The binder covers a surface of the small ribosomal subunit protein uS17, from Thermus thermophilus, where a helix lies beside strands and loops. This surface is rich in positively charged arginine and lysine, interspersed with aromatic and other nonpolar side chains. The binder is a helical miniprotein of 94 residues.

Target sequence: PKKVLTGVVVSDKMQKTVTVLVERQFPHPLYGKVIKRSKKYLAHDPEEKYKLGDVVEIIESRPISKRKRFRVLRLVESGRMDLVEKYLIRRQNYESLSKRGGKA

Starting binder sequence: SPEEIRRIMREAMEKVRAVLRGVREGDDEAIRRVIREIIEEFSEDAMAMFLDELGRRSKRAVLTLIKIAQEFPDDDRGDQLLDFAIEVADDLKQ

Folding the sequences together gives this model.
Amino acid sequence: PKKVLTGVVVSDKMQKTVTVLVERQFPHPLYGKVIKRSKKYLAHDPEEKYKLGDVVEIIESRPISKRKRFRVLRLVESGRMDLVEKYLIRRQNYESLSKRGGKA
Amino acid sequence: SPEEIRRIMREAMEKVRAVLRGVREGDDEAIRRVIREIIEEFSEDAMAMFLDELGRRSKRAVLTLIKIAQEFPDDDRGDQLLDFAIEVADDLKQ
């Protein structure tokens, strides 16, 4: 069965492609502890109808390119710019700290 | 498979030790070499394991890695490494 994942669109800048941020779980191979990490997936959006803040389901498909193996299946919810901003602000904060030479 | 998992962890730990040494000695170039190797050679699972293990040992090392990793091209793998590293550092903020 094809894998279906749910996440928020964090980038819609590419032609016919959205970037979807999905929280994934990785079991630690030695400790068994669950590690929660986000991954960005490229998902095909041929009609370019999905935008920042959309929560979507993406489904595994035949590879469209080497890295694009998903397509958008459906919209779950729109307007979640809070999730997009949370991701972007966190990223900026850590990149900023490093530029100032801060070692926090 | 268990054998493959052990190999992945062994490789991840080699990189962890190299980064820790680089941080301890102030050898940013050694850290750049490790980052390049991870981007070119590691699966996403190996990358996540490497960063988790690095963070378990030194928050400073993760922050140093974030600083240096920004020097790499904005491609998919470097971007993923940076996202994982930031998530590890943010988890340790508590």

Binder helices 1 and 3 meet the target's strands and loop between R24 and K39. Helix 4 lies against the target helix near Y94 and S98, while helix 5 spans that helix and the target strand from R37 to K40.

All structures and outcomes here are computed, and experiments might show different effects. Each mutant is built on and compared with the current lead, initially the starting design.

## Mutant 1: positions 56, 59 and 86

With R56->M, K59->F and I86->W, predicted binding is far weaker, and the starting design stays. Originally, binder R56 rests on target Y31, K59 has no stable partner, and I86 nestles among target R90, R91 and Y94. Tryptophan may be too large for that site, but the mutant cannot be placed reliably on the target, so the cause is uncertain.

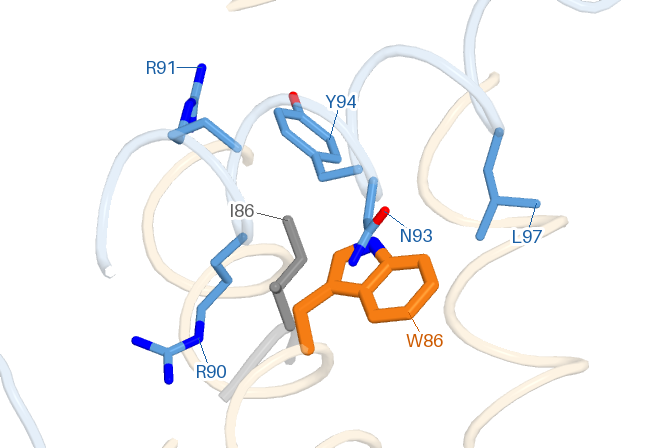
I86->W near target R90, R91 and Y94, with the old side chain gray, the new one orange and target residues blue. Each close-up shows one of several predicted models, with close polar atoms joined by dashes; a bond that most other predictions lack is treated as absent in the text.

## Mutant 2: position 84

F84->N makes predicted binding stronger and becomes the current lead. Phenylalanine lies against target R37. Asparagine keeps that contact and adds a hydrogen bond to the backbone of target S38. The gain probably comes from its amide, which can satisfy an exposed backbone group as a phenyl ring cannot.

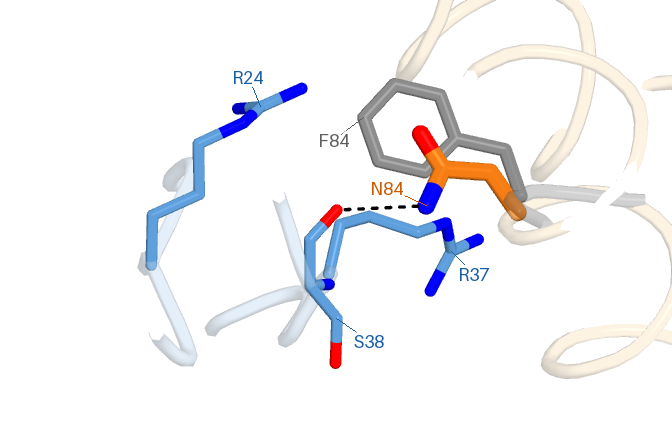
F84->N beside target R37 and S38.

## Mutant 3: position 76

D76->P leaves predicted binding about the same and is not kept. Proline still touches target R67 but cannot form the aspartate's salt bridge to it. Either that bridge contributes little, or shifts elsewhere, such as a new hydrogen bond from binder E53 to target Y31, offset its loss.

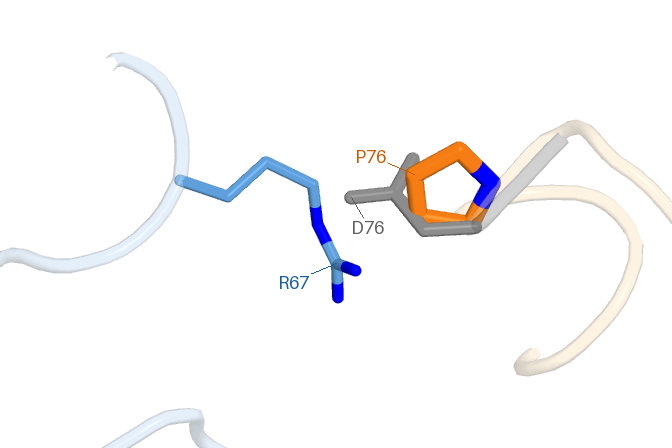
D76->P beside target R67.

## Mutant 4: positions 44 and 53

Combining E44->W with E53->L gives weaker predicted binding, so both are set aside. Tryptophan spreads over target R24, F26, R37 and K39 but gives up the glutamate's salt bridges to R24 and K39. Leucine loses the hydrogen bond to target H28. The added packing apparently fails to repay the lost polar contacts.

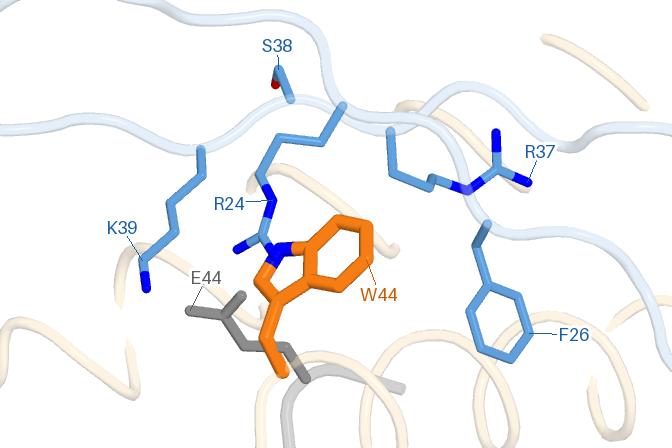
E44->W among target R24, F26, R37 and K39.

## Mutant 5: positions 49 and 89

After M49->V and A89->V, predicted binding is weaker, and the current lead stands. Binder residue 49 keeps target P29 and exchanges H28 for F26. Residue 89 still meets target Y94, although neighboring binder D90 loses its backbone hydrogen bond to that tyrosine. Valine's branched side chain is a poor helix former, but the contacts do not settle which change matters.

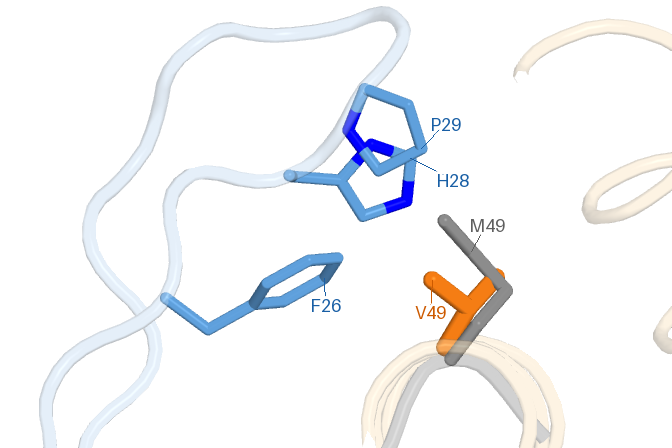
M49->V near target F26, H28 and P29.

## Mutant 6: positions 82, 86 and 87

L82->K, I86->D and E87->N together make predicted binding far weaker, and none is kept. In the current lead, L82 and I86 lie against the target helix, while E87 hydrogen bonds to target S38 and pairs with R90. The mutant has no dependable bound arrangement. Placing charges at nonpolar contacts while removing a salt bridge plausibly unseats helix 5.

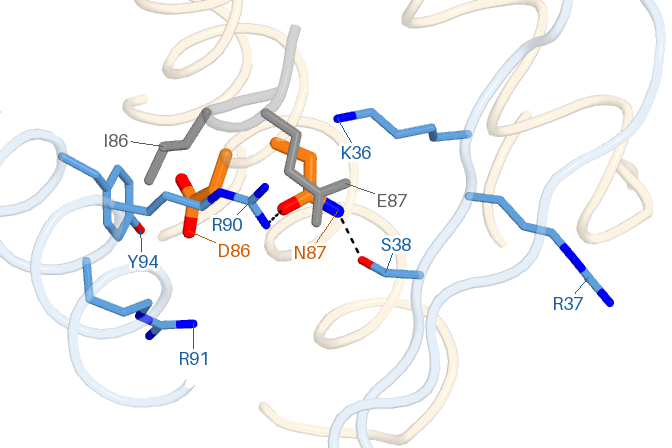
E87->N and I86->D near target R37, S38, R90, R91 and Y94.

## Mutant 7: position 83

With D83->Q, predicted binding is essentially unchanged, so aspartate stays. Glutamine gives up salt bridges to target K40 and R91, but hydrogen bonds to S38 and R91 and still rests on Y87. A neutral polar group seems able to substitute for the charge here.

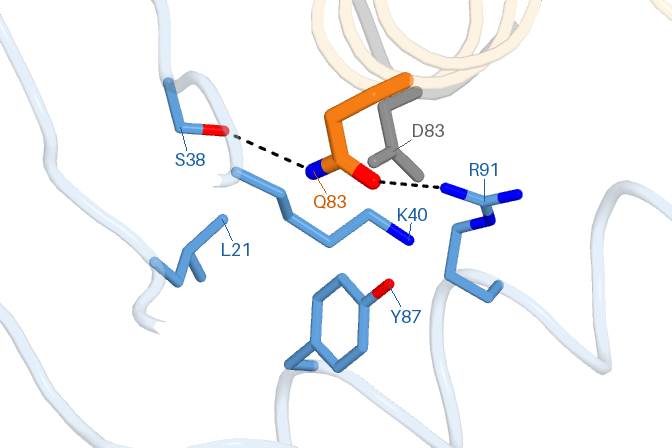
D83->Q among target S38, K40, Y87 and R91.

## Mutant 8: position 66

I66->L yields weaker predicted binding and is dropped. Isoleucine sits against target Y94, whereas leucine only grazes Y94 and S98. Neighboring binder K67 also loses contact with target S98. Since the two side chains are isomers, the position of the branch probably determines the fit.

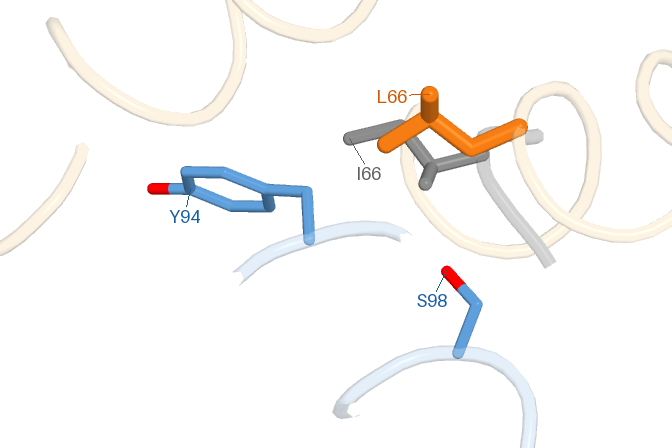
I66->L near target Y94 and S98.

## Mutant 9: positions 5, 76 and 91

The set I5->D, D76->P and D91->E gives slightly stronger predicted binding, and all three enter the current lead. Binder residue 5 still touches target P29, and proline again forgoes the salt bridge to target R67. The longer E91 forms a salt bridge to target R37, which D91 does not hold steadily in the preceding lead. This may explain the gain, though the change is not tested alone.

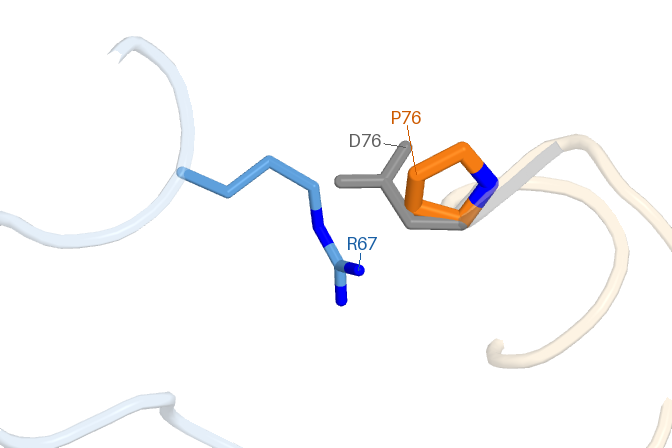
D76->P next to target R67.

## Mutant 10: position 49

M49->V alone has no clear effect on predicted binding, and methionine stays. Valine keeps the contact with target P29 and adds F26, so this patch seems to accept either nonpolar side chain. That casts suspicion on A89->V in mutant 5, although the current lead has since changed.

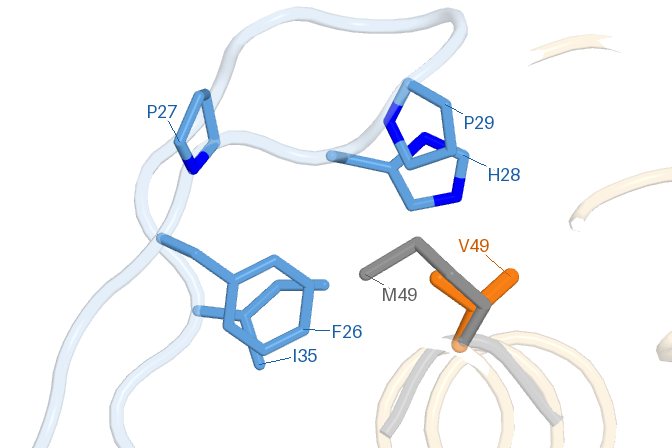
M49->V beside target F26, H28, P29 and I35.

## Mutant 11: positions 44 and 93

With E44->D and K93->N, predicted binding is stronger, and the pair is carried forward. Aspartate preserves the salt bridges to target R24 and K39 with a shorter side chain, which may lose less freedom on binding. Asparagine hydrogen bonds to target Y94, whereas lysine has no lasting contact. Either change or both could be responsible.

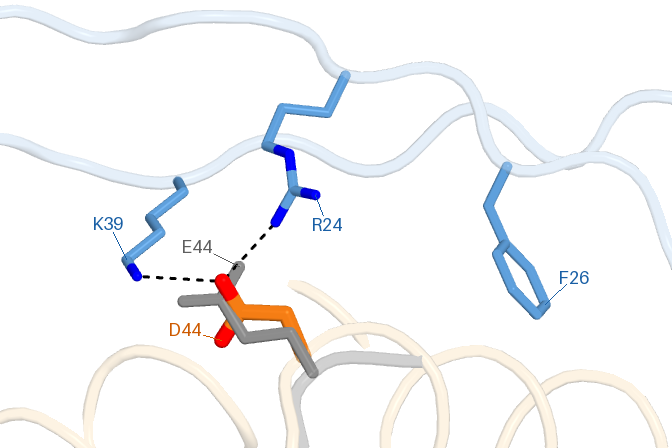
E44->D near target R24, F26 and K39.

## Mutant 12: positions 90 and 93

D90->Y and N93->F leave predicted binding slightly weaker, and neither is adopted. Tyrosine lies on target R90 but loses the aspartate's salt bridge to it and its hydrogen bonding to Y94. Phenylalanine merely brushes target Y94. New contacts elsewhere, including a salt bridge from binder D52 to target K33, may soften the loss.

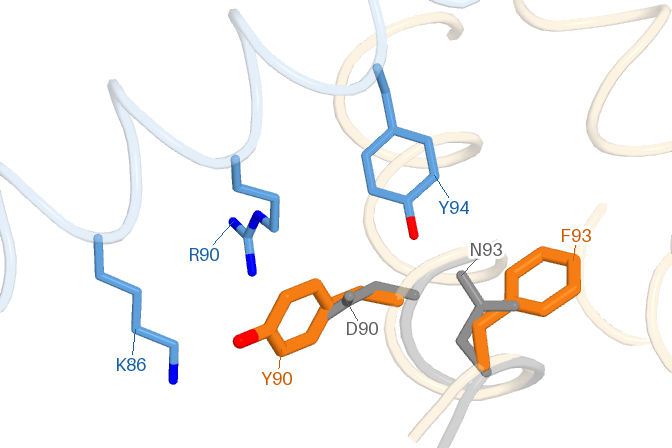
D90->Y and N93->F near target R90 and Y94.

## Mutant 13: position 45

D45->E makes predicted binding slightly stronger and joins the current lead. Glutamate stays against target F26 but lacks the aspartate's salt bridge to R24. Meanwhile, binder M49 shifts from target P29 to I35, and binder E87 gains contact with target R37. These contacts offer no clear explanation for the small gain.

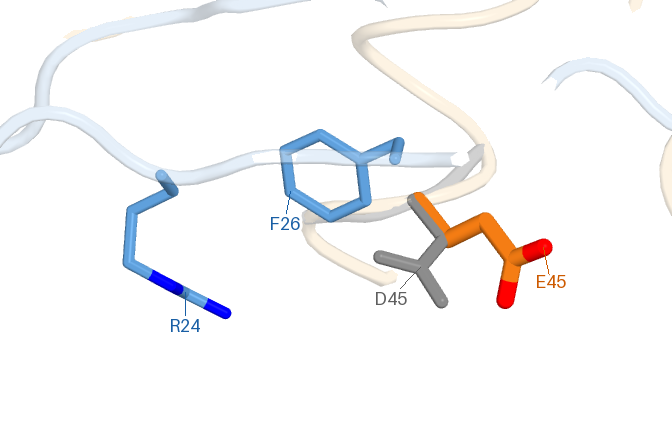
D45->E beside target R24 and F26.

## Mutant 14: positions 70, 83 and 87

When Q70->R, D83->W and E87->D are combined, predicted binding is far weaker, and the current lead is retained. Residue 70 moves from target E95 to L97, S98 and K99. Tryptophan packs broadly on the target helix but forfeits salt bridges to target K40 and R91, and binder D79 also loses K40. The shorter D87 keeps target R90 but no longer reaches R37 or S38. Disruption of this polar network is a likely cause, though no single change can be blamed.

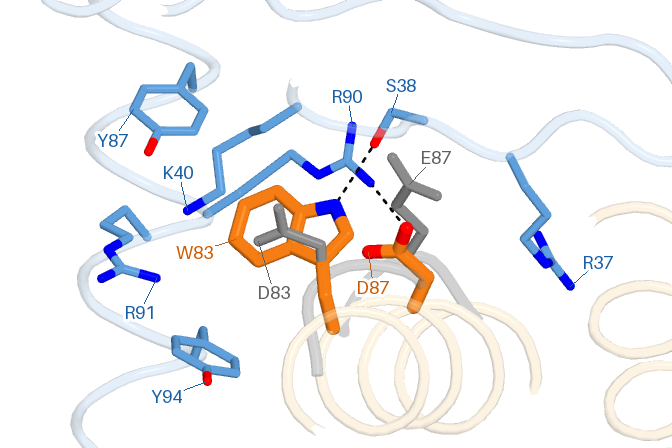
D83->W and E87->D among target S38, K40, Y87, R90 and R91.

## Mutant 15: positions 89, 90 and 91

A89->Y, D90->F and E91->W leave predicted binding roughly level and are not carried forward. The new tyrosine touches target Y94, the phenylalanine lies on R90 and Y94, and the tryptophan finds no steady partner. Aromatic packing may compensate for the lost salt bridges to target R90 and R37 and the lost hydrogen bonds to Y94.

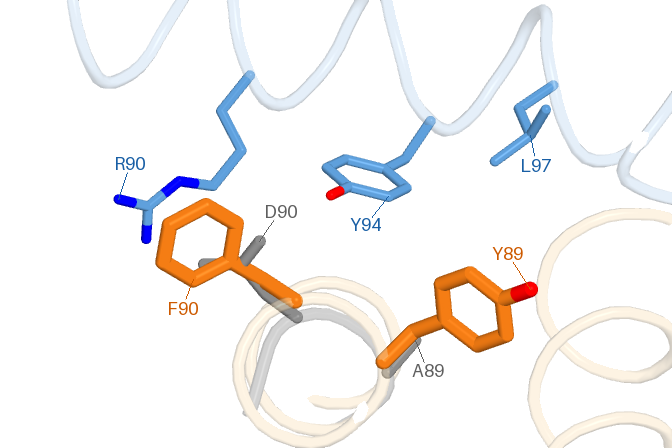
D90->F and A89->Y near target R90, Y94 and L97.

## Mutant 16: position 44

With D44->Q, predicted binding is weaker, so aspartate remains. Glutamine still touches target F26 and K39, but offers only a hydrogen bond to R24 in place of salt bridges to R24 and K39. This isolated change suggests that negative charge matters here, although the added length may also count.

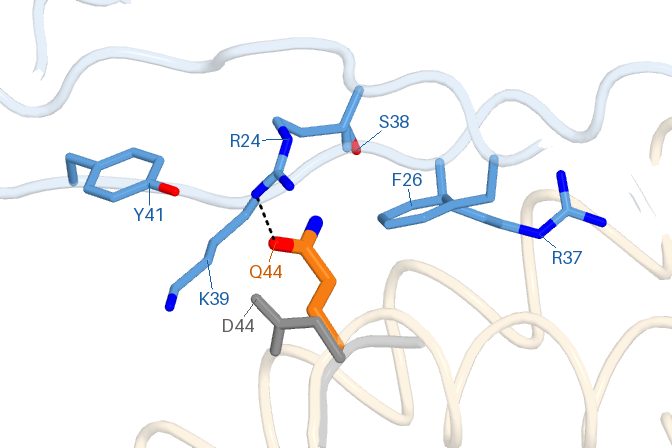
D44->Q among target R24, F26 and K39.

## Mutant 17: positions 44 and 76

Pairing D44->E with P76->E results in weaker predicted binding, and both are discarded. Binder E44 keeps the aspartate's partners, and E76 even adds a salt bridge to target R67, so the local contacts do not explain the loss. The result is consistent with mutant 11 in favoring the shorter acid at 44, but removing proline could also alter helix 5.

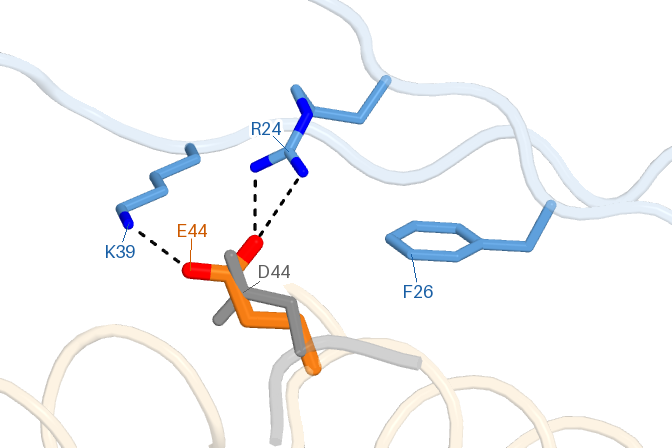
D44->E beside target R24, F26 and K39.

## Mutant 18: positions 44 and 56

D44->Y and R56->L make predicted binding weaker, leaving the current lead in place. Tyrosine covers target R24, F26, R37 and K39 and hydrogen bonds to the R37 backbone, but the salt bridges disappear. Leucine loses target Y31 and only skims K33. As in mutant 4, a ring seems a poor substitute for the acid, though a second change again clouds the comparison.

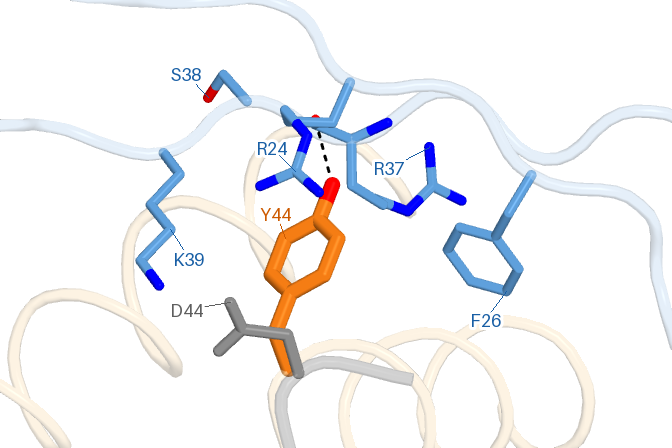
D44->Y among target R24, F26, R37 and K39.

## The resulting design

Mutant 13 is the best design overall, with far stronger predicted binding than the start. It carries I5->D, E44->D, D45->E, D76->P, F84->N, D91->E and K93->N.

Final binder sequence: SPEEDRRIMREAMEKVRAVLRGVREGDDEAIRRVIREIIEEFSDEAMAMFLDELGRRSKRAVLTLIKIAQEFPDDPRGDQLLDNAIEVADELNQ

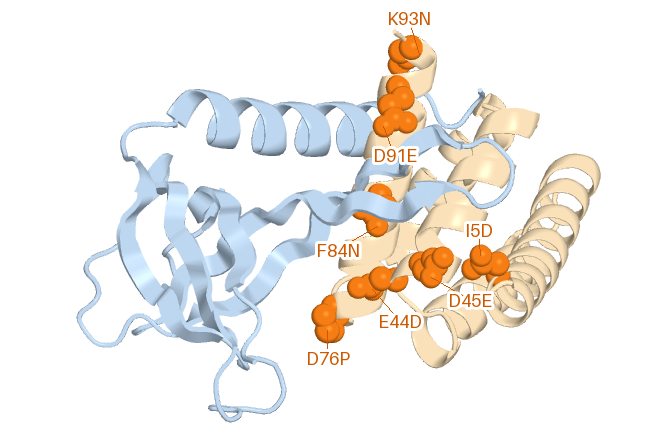
The whole final complex, with the target pale blue, the binder pale orange and side chains that differ from the start as orange spheres.

## What this target wants

The predictions favor a binder that surrounds compact nonpolar contacts with acidic and other polar side chains. Helix 5 carries much of the interface. Its L82 and I86 lie on the target helix, while D79, D83, E87, D90 and E91 pair with the target's K40, R91, R90 and R37. Asparagine is preferred to phenylalanine at binder position 84, where it can bond to the target's strand backbone. The best design also has an amide at 93, facing target Y94.

Elsewhere on the binder, the predictions favor an acid at 44, apparently aspartate, to meet target R24 and K39. They prefer isoleucine to leucine at 66 and, slightly, glutamate to aspartate at 45. There is some latitude: valine at 49, glutamine at 83 and a set of aromatics at 89 to 91 are each tolerated without benefit.

The changes to avoid are neutral replacements at 44 and combinations that disturb the middle of helix 5. Every large predicted loss includes either a bulky or charged replacement for I86 or the removal of E87, although always alongside other changes. On this surface, an extra contact or salt bridge does not by itself ensure stronger predicted binding.